Q: The target is a histidine kinase from Actinomycetaceae: MSDAPAILPVDLDRIERALRDVGTHPRPSASNPTQLQVRLGSDLFFVSLSEGDDPWLTVSAARLITRLFSRQAGTLIERANQWNAQRVTPTAFVQTDAQDRSFVFTRLRVSTAHGLSDAQLRTNVNVGLKGGRQALDFIDGVSQPPATTAPTSQRAESDDVS

The starting binder is a nanobody, numbered sequentially along its chain: QVQLQESGGGLVQAGGSLRLSCAASERLDSLDLMGWFRQAPGREREFLAQIVIWNGATYYAESVKDRTTISRDNAKNTVYLEMNNLNADDTGIYFCAAVRFNIDDFSVEFRYWGQGTQVTVSS

Here is the predicted structure of the unmutated complex.
């Protein structure tokens, strides 16, 4: 009973330590003092804590999709829908610009209203990092090429009217 | 706010090469993407190339990919554009631009722009 891990309020210093503890090198964001950035391979992660009485820990990732077979917007959106349908977190999003450059983003959010132990904090940042990278890899097709039956429909969009 | 300054423009002979520099007012690793665009008189601004700052991955417009290279030097906070085999259609103002991803709306638009540098290709 006296060995129970301490549940403490979450702050940016604790988040930074948790990120270093899982083997990353967080850096402060130049544009947002409440945000840390982590780079892993081809991916950039954003880690932040919202303000207020119920702060949210957010772990987000981004990847530019540069491979030809992965750049078909319909395929990317269908794979993001498959990911989101199979996983509670992180959630995945696809955006494409006027030059047909596609980006995949992920987001994990966790309430910190009741605090977290150091172990819980490390687990949540690690889930955001590893889950985000897994989502990016799945949607990008690095571990699985796009399926020959990949639909052009966006399942999340097709359910809007329901 | 990050400021971008292009240099290296001027008069270039047809068949020649150019090398443009874009100096950033802060560390490159505070930015996510950098790229080059150009605008010929009376034409819309045209994307040429981009580079992902933290890992060096590049993407090129199809029209110029076989003669164009984008690169970076993190120690100098500078991104470069090299283009070979120039012709008159390459005349225009060349702009450096950057993206800092916005986590709230996941914006990927180039929002920071240099003032541009003129490149004129003569026969």
């Amino acid at each position: 009973m006296s060995d129970a891990p301490a549940i403490l309020p979450v702050d940016l210093d604790r988040i930074e330590r948790a990120l270093r503890d899982v083997g990353t090198h967080p850096r402060p964001s130049a544009s947002n003092p409440t945000q840390l950035q982590v780079r892993l391979g081809s991916d950039l992660f954003f880690v932040s804590l919202s303000e207020g009485d119920d702060p949210w820990l957010t772990v987000s990732a981004a990847r530019l999709i540069t491979r030809l077979f992965s750049r078909q917007a319909g395929t990317l959106i269908e794979r993001a829908n498959q990911w989101n349908a199979q996983r509670v977190t992180p959630t995945a999003f696809v955006q494409t610009d006027a030059q047909d450059r596609s980006f995949v983003f992920t987001r994990l959010r966790v309430s910190t209203a009741h605090g977290l132990s150091d172990a819980q904090l490390r687990t949540n940042v690690n889930v955001g990092l590893k889950g985000g990278r897994q989502a990016l890899d799945f949607i990008d097709g690095v571990s699985q090429p796009p399926a020959t039956t990949a639909p052009t429909s966006q399942r999340a969009e097709s359910d809007d009217v329901s | 706010q990050v400021q971008l300054q292009e240099s290296g423009g001027g008069l270039v002979q047809a068949g020649g090469s150019l090398r443009l520099s874009c100096a950033a007012s802060e560390r490159l690793d505070s930015l996510d993407l950098m790229g080059w665009f150009r605008q010929a008189p009376g034409r819309e601004r045209e994307f040429l190339a981009q580079i992902v700052i933290w890992n060096g991955a590049t993407y090129y417009a199809e029209s110029v990919k076989d003669r164009t290279t984008i690169s970076r030097d993190n120690a100098k906070n500078t991104v470069y554009l090299e283009m070979n085999n120039l012709n008159a259609d390459d005349t225009g103002i060349y702009f450096c631009a950057a993206v800092r991803f916005n986590i709230d709306d996941f914006s990927v638009e180039f929002r920071y722009w240099g003032q541009g540098t003129q490149v004129t290709v003569s026969s």

A: Every structure and binding outcome discussed here is a computational prediction, not a measurement.

Q: Do the binder substitutions W54N and F106L leave it binding better or worse?

A: Worse, by prediction. Binder Trp54 hydrogen-bonds to the backbone of target Ser42 and rests against Asp43 and Leu44, while binder Phe106 lies on target Phe93, Phe105 and Arg107. Smaller side chains may cover these patches less well, but the variant has no reliable pose to check. The starting design stays.

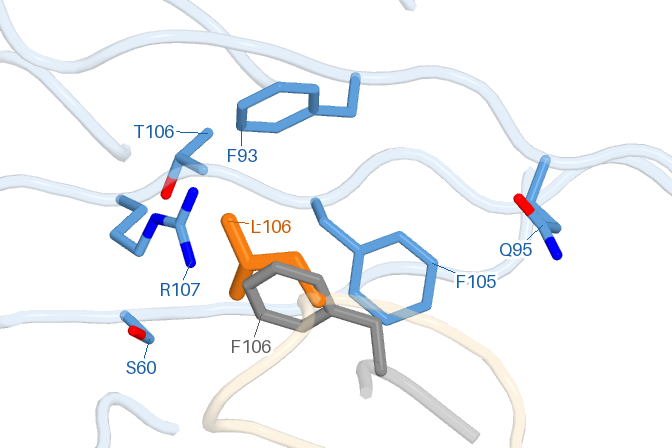
F106L near target Phe93, Phe105 and Arg107, with the old side chain gray, the new one orange and target residues blue. Each close-up shows one of several predicted models, with close polar atoms joined by dashes; only those that persist from model to model count as bonds in the text.

Q: How would you tag Q50V with F101W: better, worse or tie?

A: Worse, by a large predicted margin, so both are dropped. Binder Gln50 hydrogen-bonds to target Arg101, and binder Phe101 sits among target Phe46, Ala62, Phe103 and Phe105. Valine's side chain cannot make that bond, and tryptophan may be too bulky, though no dependable pose shows this.

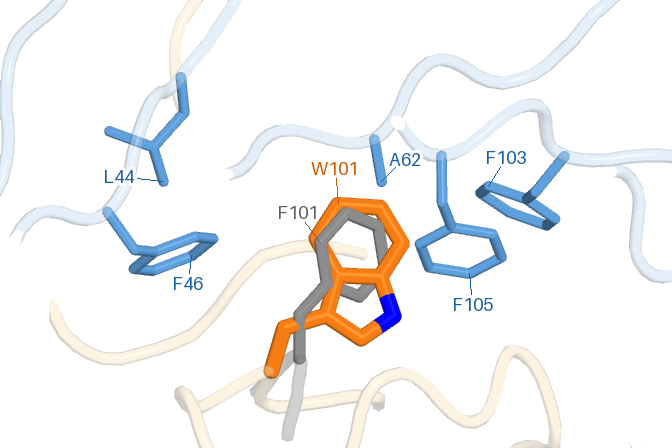
F101W among target Phe46, Ala62, Phe103 and Phe105.

Q: How do W54Y and V108S change binding?

A: They are predicted to erode it, and neither is kept. Tyrosine offers a smaller ring to target Asp43 and Leu44, and serine replaces a hydrophobic valine lying against target Phe103 and Phe105. Lost packing is plausible, but the variant's placement is uncertain.

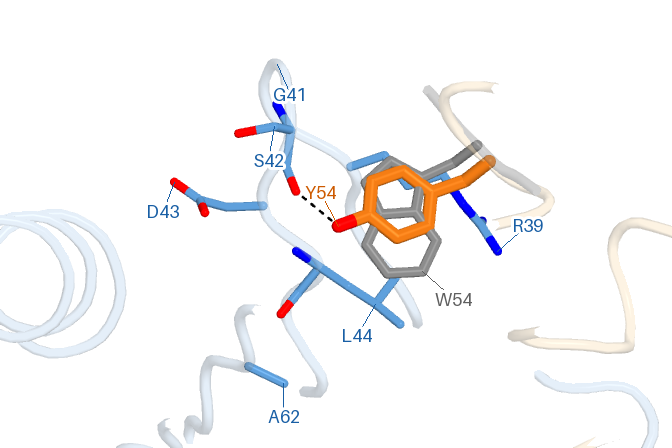
W54Y beside target Ser42, Asp43 and Leu44.

Q: Could you say whether D32S with F106Y is favorable?

A: Yes, it is predicted to be favorable, and this becomes the best design so far. Binder Tyr106 keeps the ring's contacts and adds a hydrogen bond to target Ser60, so a hydroxyl seems to suit this spot. Binder Asp32 only grazes target Leu44, and binder Ser32 has no lasting contact. The pose also shifts: binder Ile103 reaches target Thr58, binder Val108 reaches target Asp97, and binder Arg100 leaves target Ser31. Neither substitution can take sole credit.

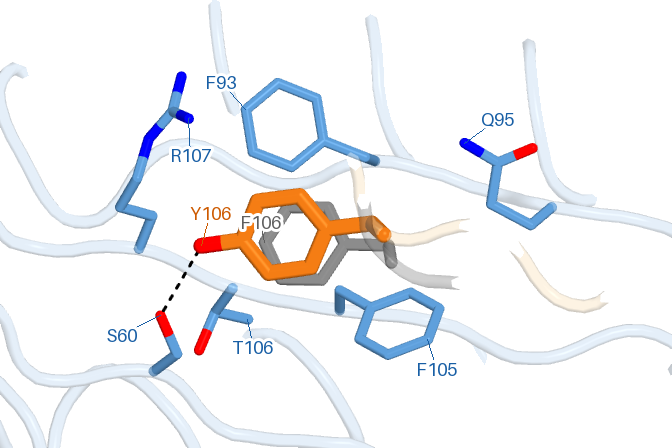
F106Y near target Ser60, Phe93, Phe105 and Arg107.

Q: Do L33M and V108T make the association less stable than in that design?

A: Yes, the modelled association is less stable, so both are set aside. Binder Met33 touches target Phe103 just as leucine does. Binder Thr108 keeps target Asp97 and Phe103 but loses valine's contacts with Gln95 and Phe105, perhaps because a hydroxyl suits this aromatic surface poorly.

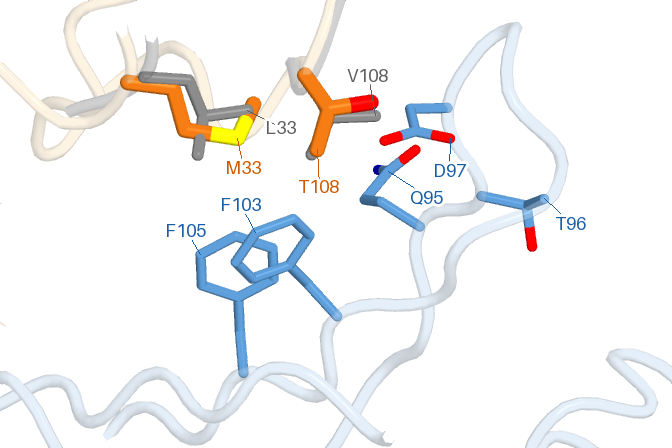
V108T and L33M with target Gln95, Asp97, Phe103 and Phe105.

Q: Is binding better or worse with R27Y and Q50H?

A: It is predicted to be worse, and neither carries forward. Binder Tyr27 removes a like-charge pairing with target Arg27 but finds no steady partner. Binder His50 hydrogen-bonds to and leans on target Arg101, which the glutamine only brushes in the best design so far. Binder Asp29 also gains a salt bridge to target Arg39. These apparent gains do not explain the result.

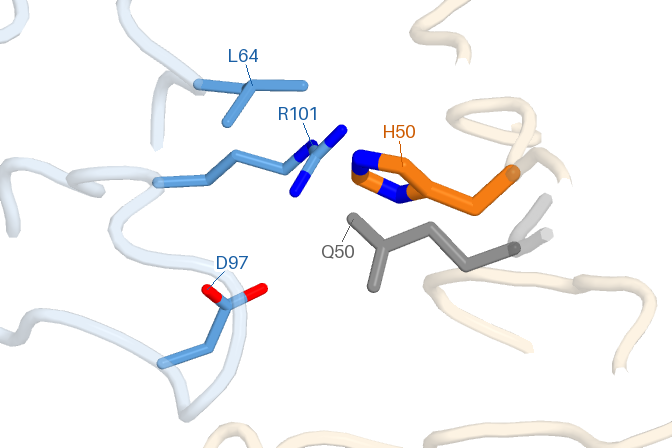
Q50H near target Leu64, Asp97 and Arg101.

Q: Better, worse or tie for D105S with Y106W?

A: Worse in the prediction, so the best design so far stands. Binder position 105 has no stable contact either way. Binder Trp106 packs against the same target residues as tyrosine but lacks the hydrogen bond to Ser60, which may be the cost.

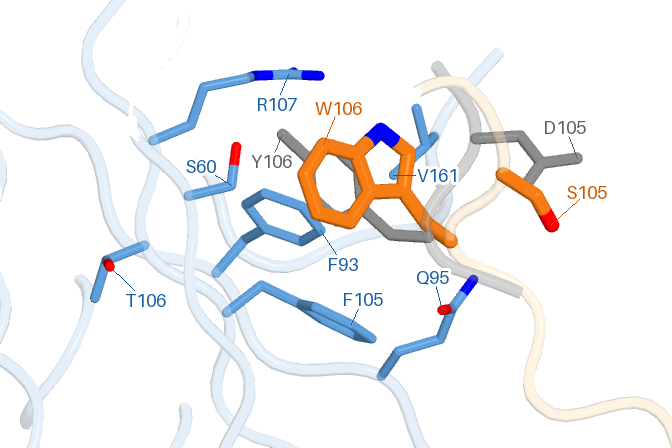
Y106W and D105S with target Ser60, Phe93, Phe105 and Arg107.

Q: What do G56D and I103V do to binding?

A: They boost predicted binding, and both join the best design so far. Binder Val103 retains isoleucine's contacts with target Phe46 and Thr58, adds Ser48, and hydrogen-bonds through its backbone to target Gln35 and Arg109. The shorter side chain may let the CDR3 loop settle closer. Binder position 56 stays out of steady contact, but nearby binder Tyr59 gains target Leu64, so either substitution could contribute.

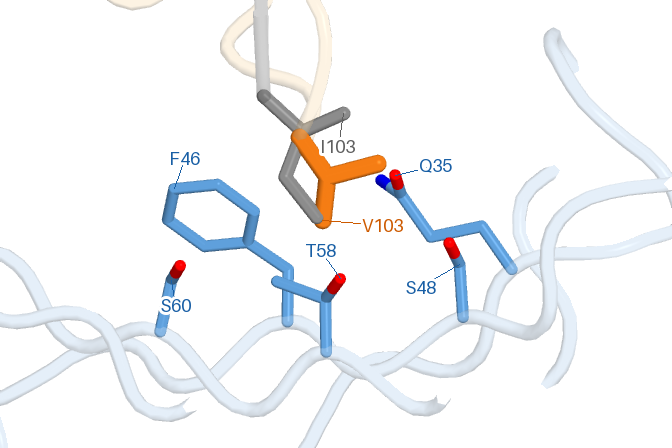
I103V beside target Gln35, Phe46, Ser48 and Thr58.

Q: Is Q50E with F101R a favorable change?

A: No, it is predicted to be strongly unfavorable and is discarded. No trustworthy pose emerges. Binder Arg101 would bring a charge into the hydrophobic patch around target Phe46 and Ala62, a likely penalty. Whether binder Glu50 preserves glutamine's hydrogen bond to target Arg101 is unknown.

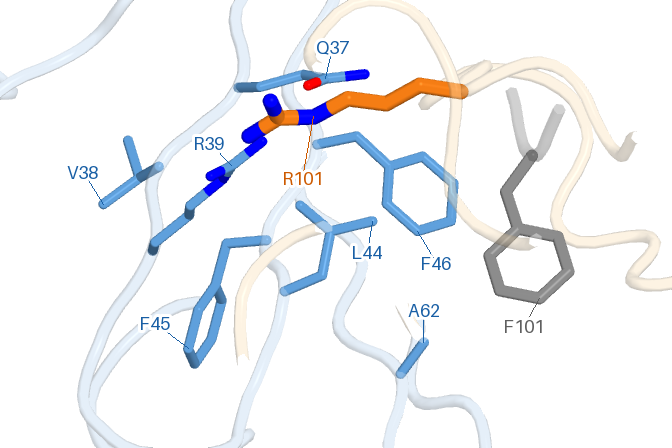
F101R laid onto the earlier design's pose, near target Arg39, Leu44, Phe46 and Ala62.

Q: Do Y59V and V108H destabilize the association?

A: Yes, greatly in the model, so neither stays. Binder Val59 keeps target Leu64 but loses Thr66. Binder His108 hydrogen-bonds to target Gln95 but gives up Asp97 and Phe105. The pose moves, breaking the salt bridge from binder Asp29 to target Arg27 and parting binder Phe101 from target Phe105. Histidine may be too large or polar for valine's place.

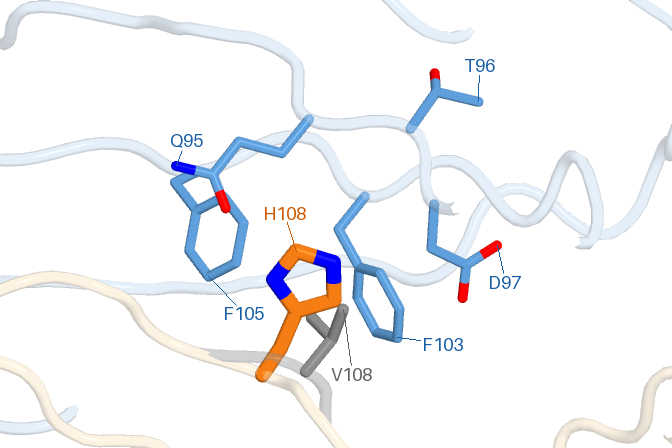
V108H near target Gln95, Asp97, Phe103 and Phe105.

Q: Do N102M and Y106L leave binding better or worse?

A: Far worse, as computed, and both are dropped. Binder Met102 rests on target Asn32, whereas asparagine only skims target Gln35 and Phe46. Binder Leu106 keeps target Phe93 and Phe105 and bonds through its backbone to Gln95, but loses Phe46, Arg107 and Ser60, hydrogen bond included. Binder Asp29 loses its salt bridge too. The losses seem to outweigh the gains.

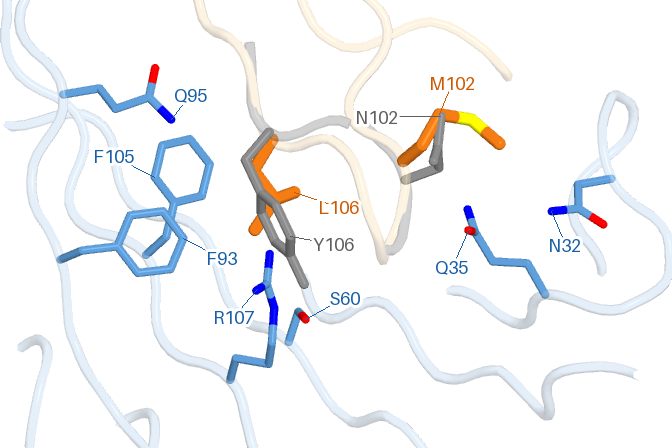
Y106L and N102M with target Asn32, Ser60, Phe93 and Phe105.

Q: Which tag fits F101L with Y106S: better, worse or tie?

A: Worse, with a large predicted drop, so neither is kept. Binder Leu101 only grazes target Ala62, losing all three phenylalanine partners. Binder Ser106 touches just target Gln95 and Phe105. The pose shifts and makes some new contacts, which apparently cannot replace the two rings.

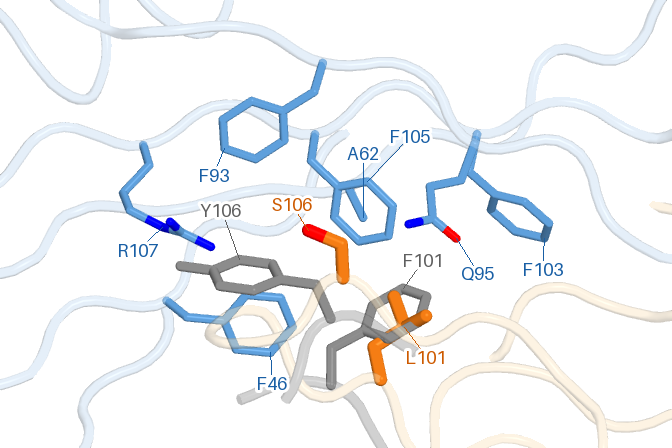
Y106S and F101L with target Phe46, Ala62, Phe93 and Phe105.

Q: Briefly, how do L33K and N102D affect binding?

A: They boost it greatly in the prediction, giving a new best design so far. Binder Lys33 trades leucine's contact with target Phe103 for a salt bridge to Asp97. Binder Asp102 hydrogen-bonds to target Asn32, replacing asparagine's glancing contacts. Binder Gln50 now bonds to target Asp97 and binder Val52 covers target Phe103, although binder Asn55 loses its bond to the backbone of target Ser42. Better polar pairing probably helps, but the two substitutions' shares cannot be separated.

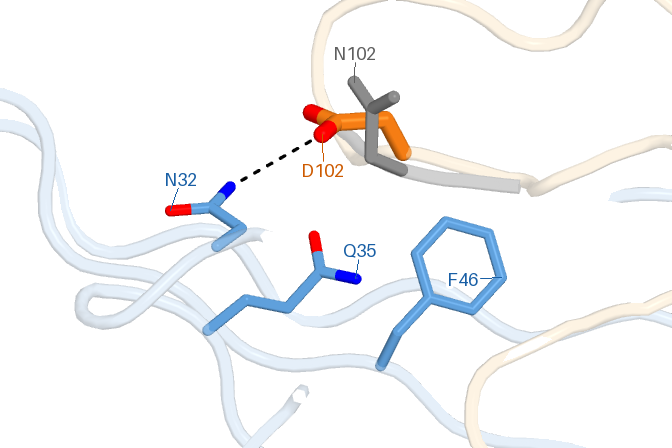
N102D beside target Asn32, Gln35 and Phe46.

Q: Would you call F101Y with Y106L favorable?

A: No, it is expected to be highly unfavorable and is not adopted. Binder Tyr101 would add a hydroxyl to a hydrophobic patch, and binder Leu106 lacks the hydroxyl that can bond to target Ser60. With no reliable pose, both explanations are inferences.

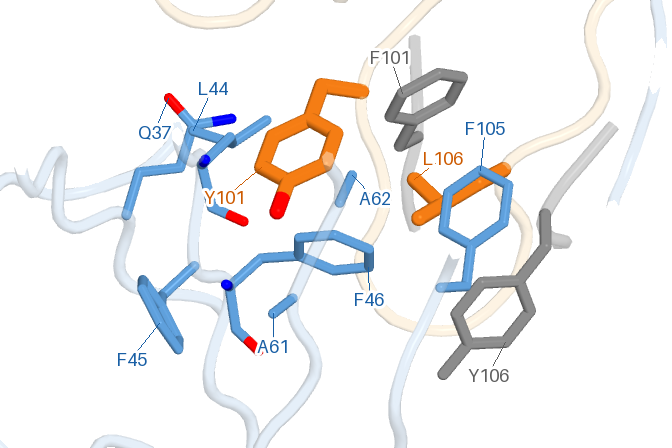
Y106L and F101Y laid onto the earlier design's pose, with target Leu44, Phe46, Ala62 and Phe105.

Q: Is the association less stable with F101L and D102K?

A: Yes, far less stable by prediction, so both are rejected. Leucine removes the ring that meets target Phe46, Phe103 and Phe105, and lysine reverses the charge of the side chain beside target Asn32. Either could hurt, but the variant cannot be placed with confidence.

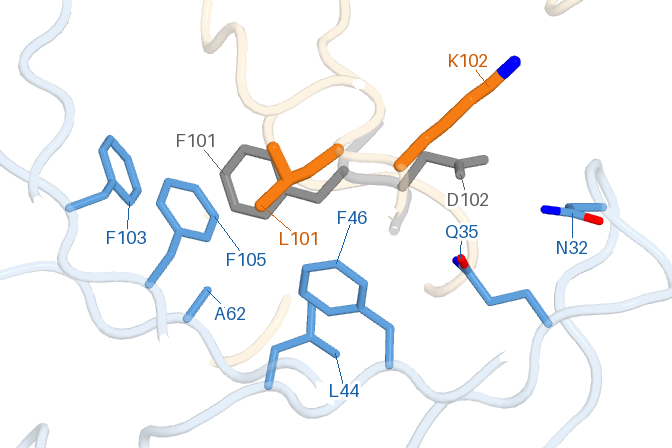
F101L and D102K laid onto the earlier design's pose, with target Asn32, Phe46, Phe103 and Phe105.

Q: With Y106L and V108I, does the nanobody bind the target better or worse than the best design so far?

A: Far worse, as modelled, and neither is retained. Binder Ile108 keeps valine's contacts and adds target Thr96. Binder Leu106 still meets target Phe46, Phe93 and Phe105 but loses Arg107 and Ser60, including the hydrogen bond. Leucine is the likelier cause, though it is never tested alone.

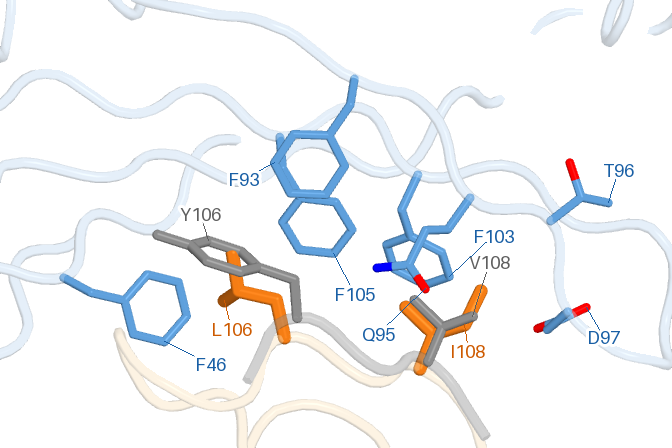
Y106L and V108I with target Phe46, Phe93, Thr96 and Phe105.

Q: Which design is best overall?

A: The one carrying D32S, L33K, G56D, N102D, I103V and F106Y. It has a confidently modelled interface and is predicted to bind far better than the start: QVQLQESGGGLVQAGGSLRLSCAASERLDSLSKMGWFRQAPGREREFLAQIVIWNDATYYAESVKDRTTISRDNAKNTVYLEMNNLNADDTGIYFCAAVRFDVDDYSVEFRYWGQGTQVTVSS

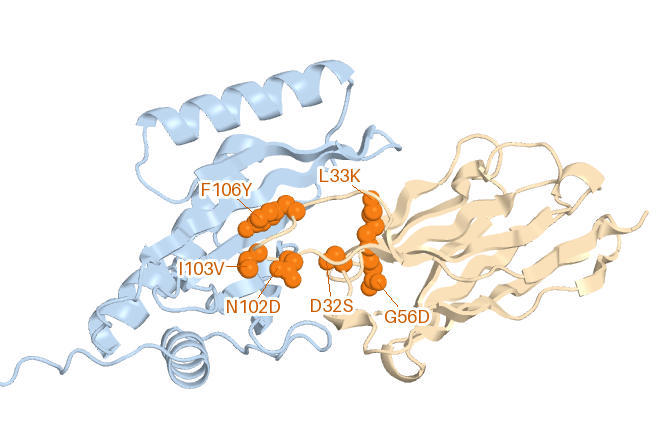
The whole final complex, with the target pale blue, the binder pale orange and side chains that differ from the start as orange spheres.

Q: What does this target want from a binder?

A: The predictions favor a CDR3 that covers the target's aromatic strands. That means binder Phe101 against target Phe46, Ala62, Phe103 and Phe105, binder Tyr106 with both a ring for packing and a hydroxyl for target Ser60, and compact valines at binder positions 103 and 108. In CDR2, binder Trp54 supplies a broad ring beside target Leu44.

Around this core, they favor matched polar partners: binder Lys33 and Gln50 with target Asp97, binder Asp102 with target Asn32, and binder Asp29 with target Arg27.

They disfavor designs that shrink binder Trp54, replace Gln50, Phe101 or Val108, or put leucine, serine or tryptophan at position 106. Since the substitutions all come in pairs, each single-position preference remains an inference.